Client: The target is a phage head completion protein from Stenotrophomonas: MRAGKLRWRLLLQRPEKTRDEYGEESLTFVNVGEVMCGDEPLSLRGTAAVLGVESGSITAPVLRWLTIRHRGDIAEEWQVVRQTGDRAGVPMTVIAVRDGERPDQMNLIARYRRV

The starting minibinder has 67 residues: HIVSEDELVRRLVEELQRWFPIERAWRKEVAAARAAGASEGEVRAIRQRFSKRLPMLDAILRALSQQ

Predicted structure:
């Protein structure tokens, strides 16, 4: 089973765009809440062949397969942050959202942001 | 030609954005059919109609899960 136990605490952050008096947008993240999540690494190694392209060097896994209880608000461009474990506090960007095979769960594909 | 890791991620995202809505649509159709009292045979027929359109998604997800 690739979706593991929901044992990691995950902070969910919604992006908010604000506009100053000059019309310039800025992006902030608003804390929404914490959920328990499953977290599995994803590999790009075989993906190039499936997509029909050649890829250069792939140096490190930057993608995570996250499993959370189903909710209707989380979307692409949200930021998620694990609160425990060896990369606690390192933000990830949600790049894809999947309704899970189980109606009570869903999956996120998240990519680590550069600090 | 050879693509970068960033371009590979971008192409992956494009494929997932193409296929995840299709997966969602057939799951919704199955749920609606069951709410209307459909038999398991009718549900299987719905899944079979969509299954030919989902093999690429399965291949992508399998590749992503390899270490």
């Amino acid at each position: 089973m690739r979706a593991g136990k929901l044992r990691w605490r995950l902070l969910l952050q919604r992006p908010e765009k604000t506009r100053d008096e000059y019309g310039e947008e800025s992006l902030t993240f608003v804390n929404v809440g914490e959920v328990m999540c499953g977290d599995e690494p994803l590999s790009l190694r075989g993906t190039a062949a499936v997509l029909g392209v050649e890829s250069g060097s792939i140096t490190a896994p930057v993608l995570r397969w996250l499993t959370i209880r189903h909710r209707g608000d989380i979307a692409e461009e949200w930021q998620v942050v694990r609160q425990t474990g060896d990369r606690a506090g390192v933000p990830m960007t949600v790049i894809a959202v999947r309704d899970g095979e189980r109606p009570d769960q869903m999956n996120l594909i998240a990519r680590y942001r550069r600090v | 030609h050879i693509v970068s890791e960033d371009e590979l991620v971008r192409r992956l995202v494009e494929e997932l954005q193409r296929w995840f809505p299709i997966e969602r649509a057939w799951r919704k159709e199955v749920a609606a059919a069951r709410a209307a009292g459909a038999s398991e045979g009718e549900v299987r027929a719905i899944r079979q109609r969509f299954s030919k359109r989902l093999p690429m998604l399965d291949a992508i997800l399998r590749a992503l899960s390899q270490q």

Where does it sit?

Consultant: Its opening loop pairs with the backbone of target E54 and G56. Helix 1 runs from target L44 and R111 across the I95 to R98 strand, while helix 2 meets target L42, S43, G46 and W65. All structures and effects here are computed predictions, so real binding may differ.

Client: Which way does F20Y/A63L move binding?

Consultant: Binder F20 rests against target A96, V97, R98 and I109, and binder A63 against target G46. Predicted binding deteriorates. The mutant has no reliable placement; either larger side chain might crowd the site.

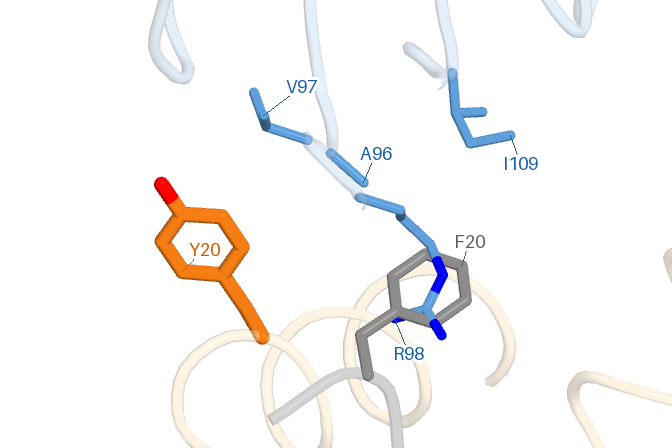
F20Y near target A96, V97, R98 and I109, with the old side chain gray, the new one orange and target residues blue. Dashes in these pictures mark polar contacts in a single prediction; the text follows the consensus of the predictions, so the two can differ.

Client: Would A59S be a step backward?

Consultant: Binder A59, in helix 2, only grazes target V50. Yes, predicted binding worsens. The pose is uncertain, but serine may suit a helix and a greasy neighbor less well.

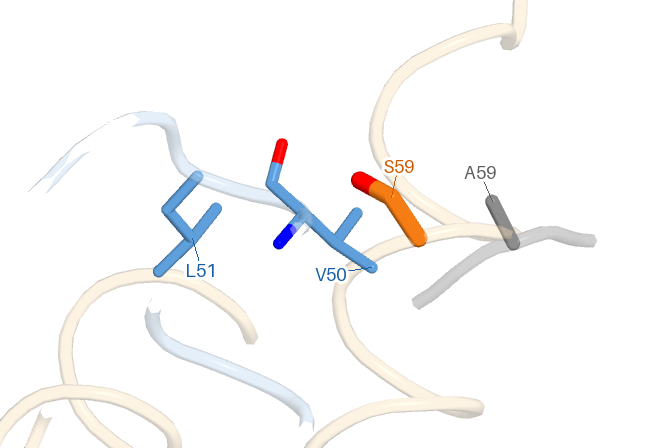
A59S laid onto the parent's pose, near target V50 and L51.

Client: What happens to affinity with D6P/E15L?

Consultant: In helix 1, D6 forms a salt bridge with target R111, and E15 brushes target L51. Predicted affinity holds steady. P6 loses the bridge, while L15 settles against target L51. Loss and gain may offset each other. A tie leaves the parent sequence, the best so far, unchanged.

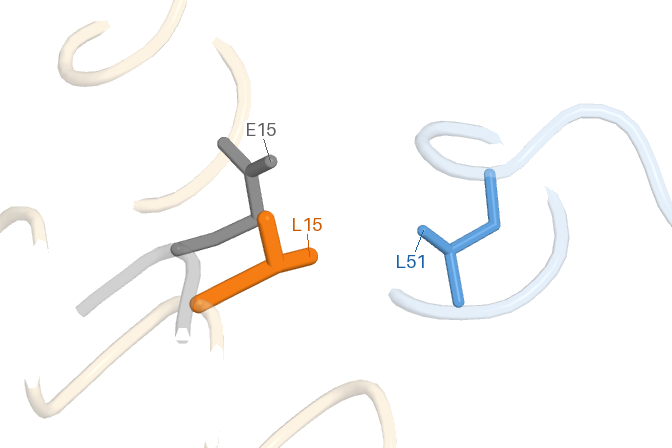
E15L beside target L51.

Client: In which direction does E23A take binding?

Consultant: Binder E23, in helix 1, pairs with target R98. Binding is expected to deteriorate. No dependable pose emerges, but alanine plausibly leaves that arginine without a useful countercharge.

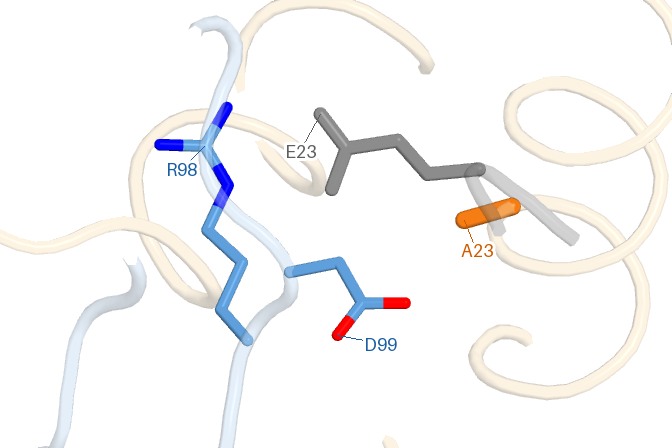
E23A laid onto the parent's pose, near target R98 and D99.

Client: Would R27K set the binder back?

Consultant: Binder R27, further along helix 1, touches target E101 and lies near the like charge of target R98. No, the prediction is more like standing still. K27 loses the E101 contact and keeps the positive charge, so any repulsion probably persists.

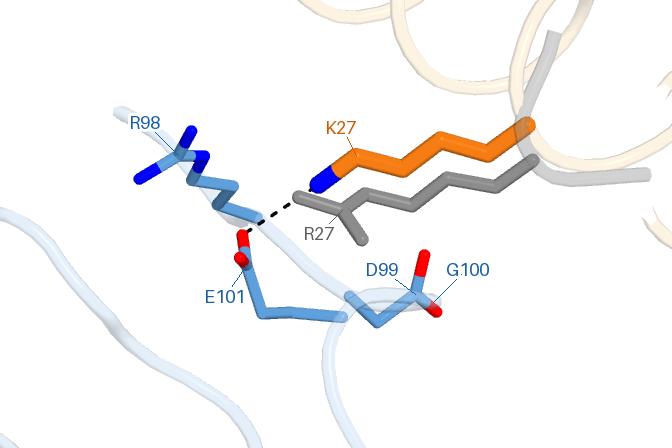
R27K near target R98, D99, G100 and E101.

Client: How does affinity respond to D6F/L64Y?

Consultant: Binder D6 bridges to target R111; L64, in helix 2, touches target L42 and shares a backbone hydrogen bond with target S43. Predicted affinity falls sharply. With no trustworthy pose, lost charge and added bulk are both candidates, and neither substitution can be singled out.

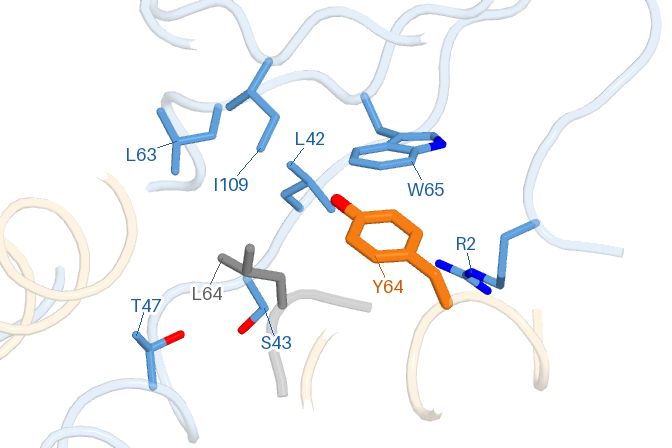
L64Y laid onto the parent's pose, with target residues including L42, S43, T47 and W65.

Client: Which way does binding go with D6G alone?

Consultant: This replaces the same partner of target R111. Predicted binding deteriorates greatly, and the placement is unresolved. The missing bridge may not be the whole explanation, since D6P/E15L tolerates its loss. Flexible glycine may also loosen the start of helix 1, where proline can fit.

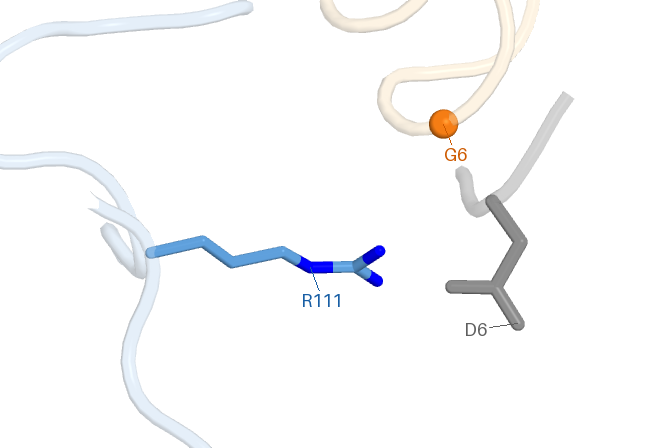
D6G laid onto the parent's pose, near target R111.

Client: Is A59Y a step backward?

Consultant: Binder A59 sits just within reach of target V50. Yes, modelled binding worsens. There is no reliable pose to inspect, but with serine also losing, this position seems to prefer something both small and nonpolar.

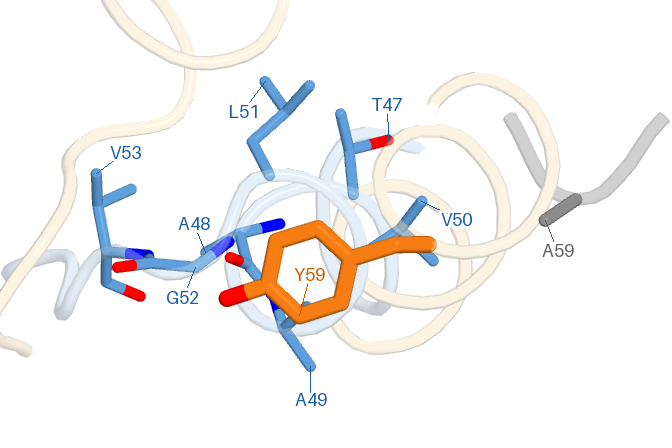
A59Y laid onto the parent's pose, near target T47 through V53.

Client: Describe the affinity change for L8I.

Consultant: Binder L8, in helix 1, lies against target L44 and A48. Predicted affinity stays level. I8 keeps target A48 and trades L44 for S55, suggesting that either hydrophobic shape serves.

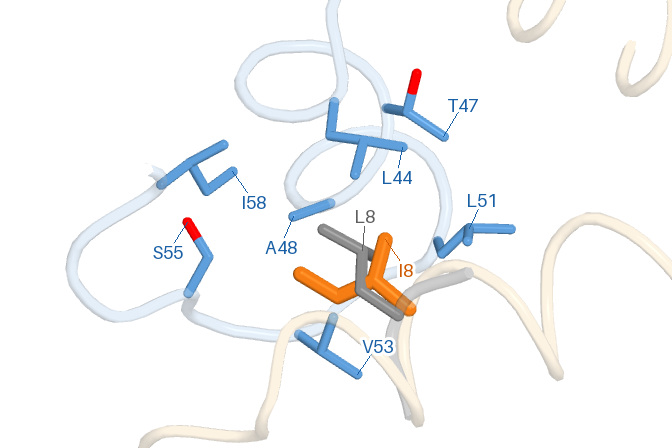
L8I among target residues including L44, A48 and S55.

Client: Does I2Y shift binding either way?

Consultant: Binder I2, in the opening loop, touches target E54 and S55. No directional change is predicted. Y2 retains only S55, while binder H1 gains a backbone hydrogen bond with target E54, perhaps compensating.

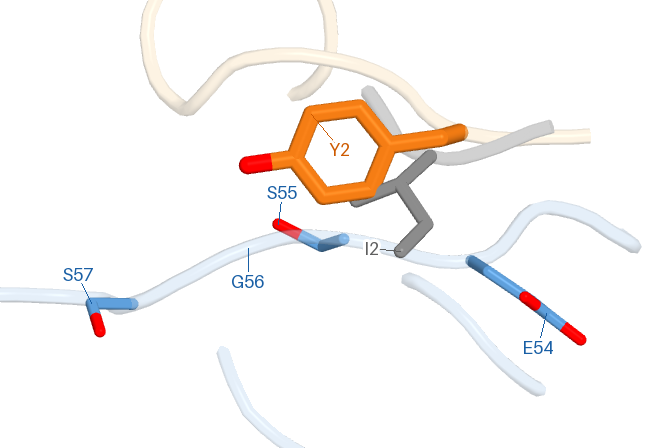
I2Y beside target E54, S55, G56 and S57.

Client: Would V13A lose ground?

Consultant: Binder V13, in helix 1, meets target I95. No, it is a large step forward in predicted binding, and this mutant becomes the parent sequence. A13 still touches I95, and binder M56 now reaches target V50 and L51. The smaller, helix-friendly residue may let both helices seat better.

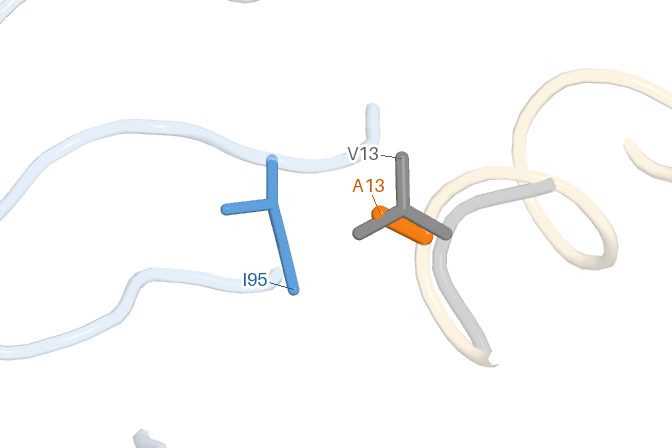
V13A beside target I95.

Client: What does R10D do to affinity?

Consultant: Binder R10, in helix 1, has no lasting target contact. Predicted affinity holds steady, so the substitution is not kept. D10 gains a salt bridge with target R111, but binder L16 leaves target I109. That arginine already has a partner in binder D6, so another may add little.

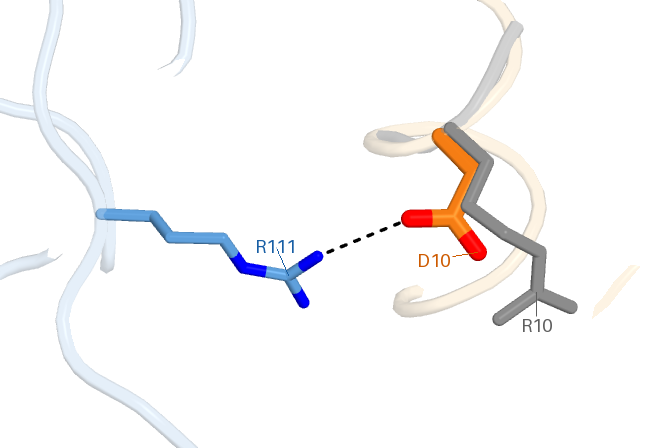
R10D beside target R111.

Client: Which direction does binding take with W19L?

Consultant: Binder W19, also in helix 1, makes no consistent contact with the target. Predicted binding improves, and W19L joins the parent sequence. L19 makes none either, though binder L12 gains target L51, while binder L16 and I60 lose target I109 and L51, respectively. The effect is presumably indirect; the contacts do not clearly explain it.

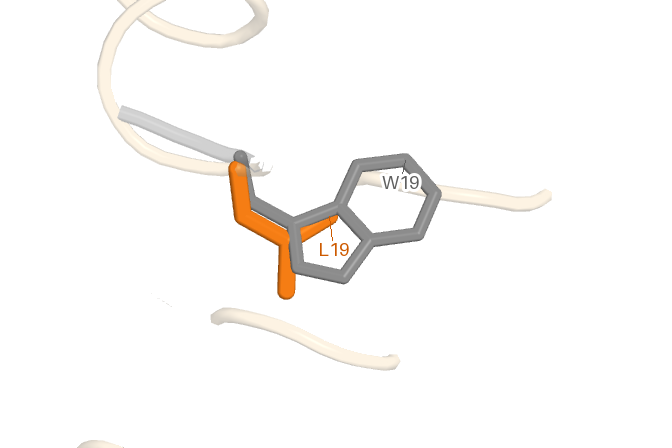
W19L, with no target residue close enough to draw.

Client: Would A13V/L64Y be a step backward?

Consultant: Binder A13 touches target I95; binder L64 touches target L42 and T47 and bonds to the S43 backbone. Yes, predicted binding worsens greatly. V13 still meets I95, Y64 meets target L42 and W65 and bonds to S43, and binder L12 shifts off target L51. Restoring valine probably undoes the earlier gain, so tyrosine's share is unclear.

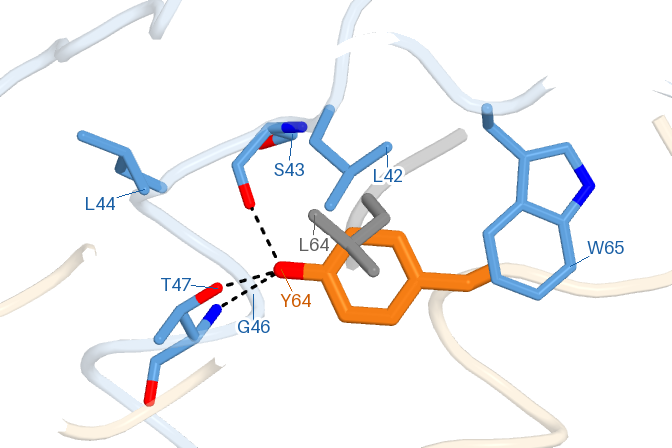
L64Y with the old binder laid onto the new pose, near target L42, S43, T47 and W65.

Client: How does affinity change with V9E?

Consultant: Binder V9, in helix 1, leans on target L44 and R111. Predicted affinity is about the same. E9 touches target L63 and bridges to target R111 and R114, while binder D6 loses its bridge. One acid seems simply to take over from another, and the parent sequence keeps V9.

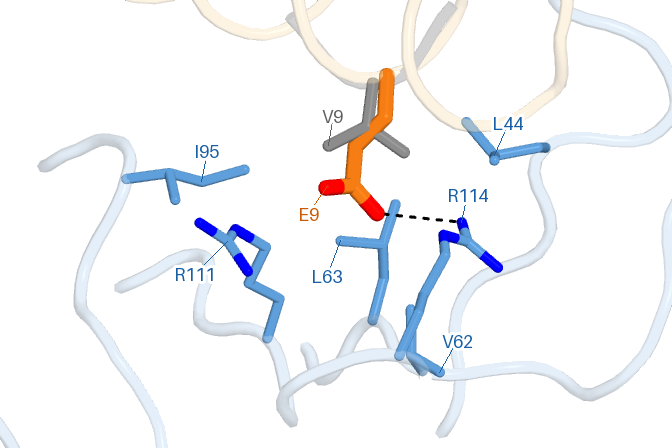
V9E among target residues including L44, L63, R111 and R114.

Client: Which way does V3A/A63L move binding?

Consultant: Binder V3 touches target V53 and S55 and pairs with the backbone of E54 and G56; binder A63 meets target G46 and T47. Neither way, by prediction, so the parent sequence stands. The opening loop loses its hold at positions 2 and 3, while binder L63 reaches target L42 and binder E5 bridges to target R111. These gains may balance the loss.

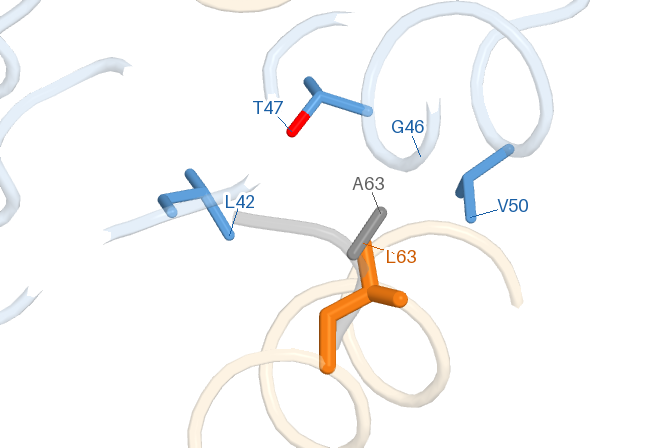
A63L with the old binder laid onto the new pose, near target L42, G46, T47 and V50.

Client: Would R53D/P55D set the binder back?

Consultant: Binder R53 and P55 lie in helix 2, without stable target contacts. No, predicted binding takes a step forward, and both substitutions are kept. Neither aspartate engages the target, so contacts offer no explanation. Removing proline may regularize the helix, or negative charge may suit this arginine-rich target, but their contributions cannot be separated.

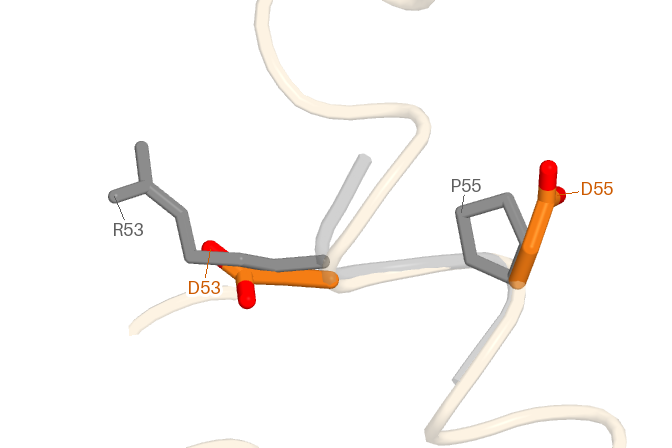
R53D/P55D, with no target residue close enough to draw.

Client: Which sequence ranks best overall?

Consultant: V13A/W19L/R53D/P55D, which has a confidently modelled interface and is predicted to bind far better than the start: HIVSEDELVRRLAEELQRLFPIERAWRKEVAAARAAGASEGEVRAIRQRFSKDLDMLDAILRALSQQ

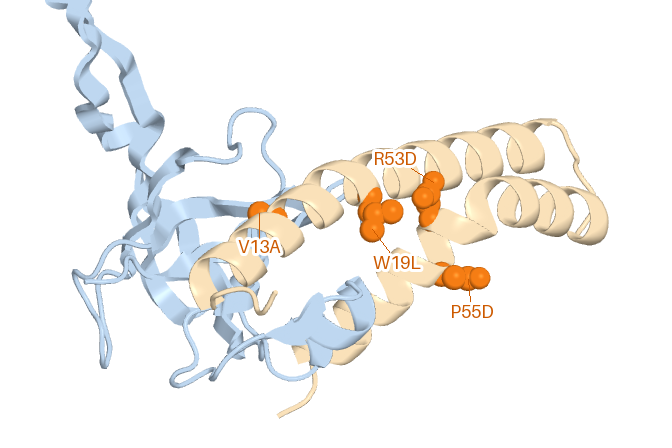
The final complex, target pale blue and binder pale orange, with side chains that differ from the start as orange spheres.

Client: What does this target want from a binder?

Consultant: The predictions favor a hydrophobic face flanked by acids. Binder L8 and V9 cover target L44, binder L12 meets target L51, and binder F20 lies over target A96 to R98 and I109. In helix 2, L61 and L64 meet target W65 and L42. At the flanks, binder D6 pairs with target R111 and R114, and binder E23 with target R98.

On the binder, they favor alanine at 13 and 59 and, away from the interface, leucine at 19 and the aspartate pair at 53 and 55. Positions 2, 8 and 27 tolerate the alternatives tried, and extra acids at 9 or 10 add little. They argue against valine at 13, glycine at 6, alanine at 23, and serine or tyrosine at 59. Tyrosine at 20 or 64 also deserves caution, though each appears only alongside another substitution.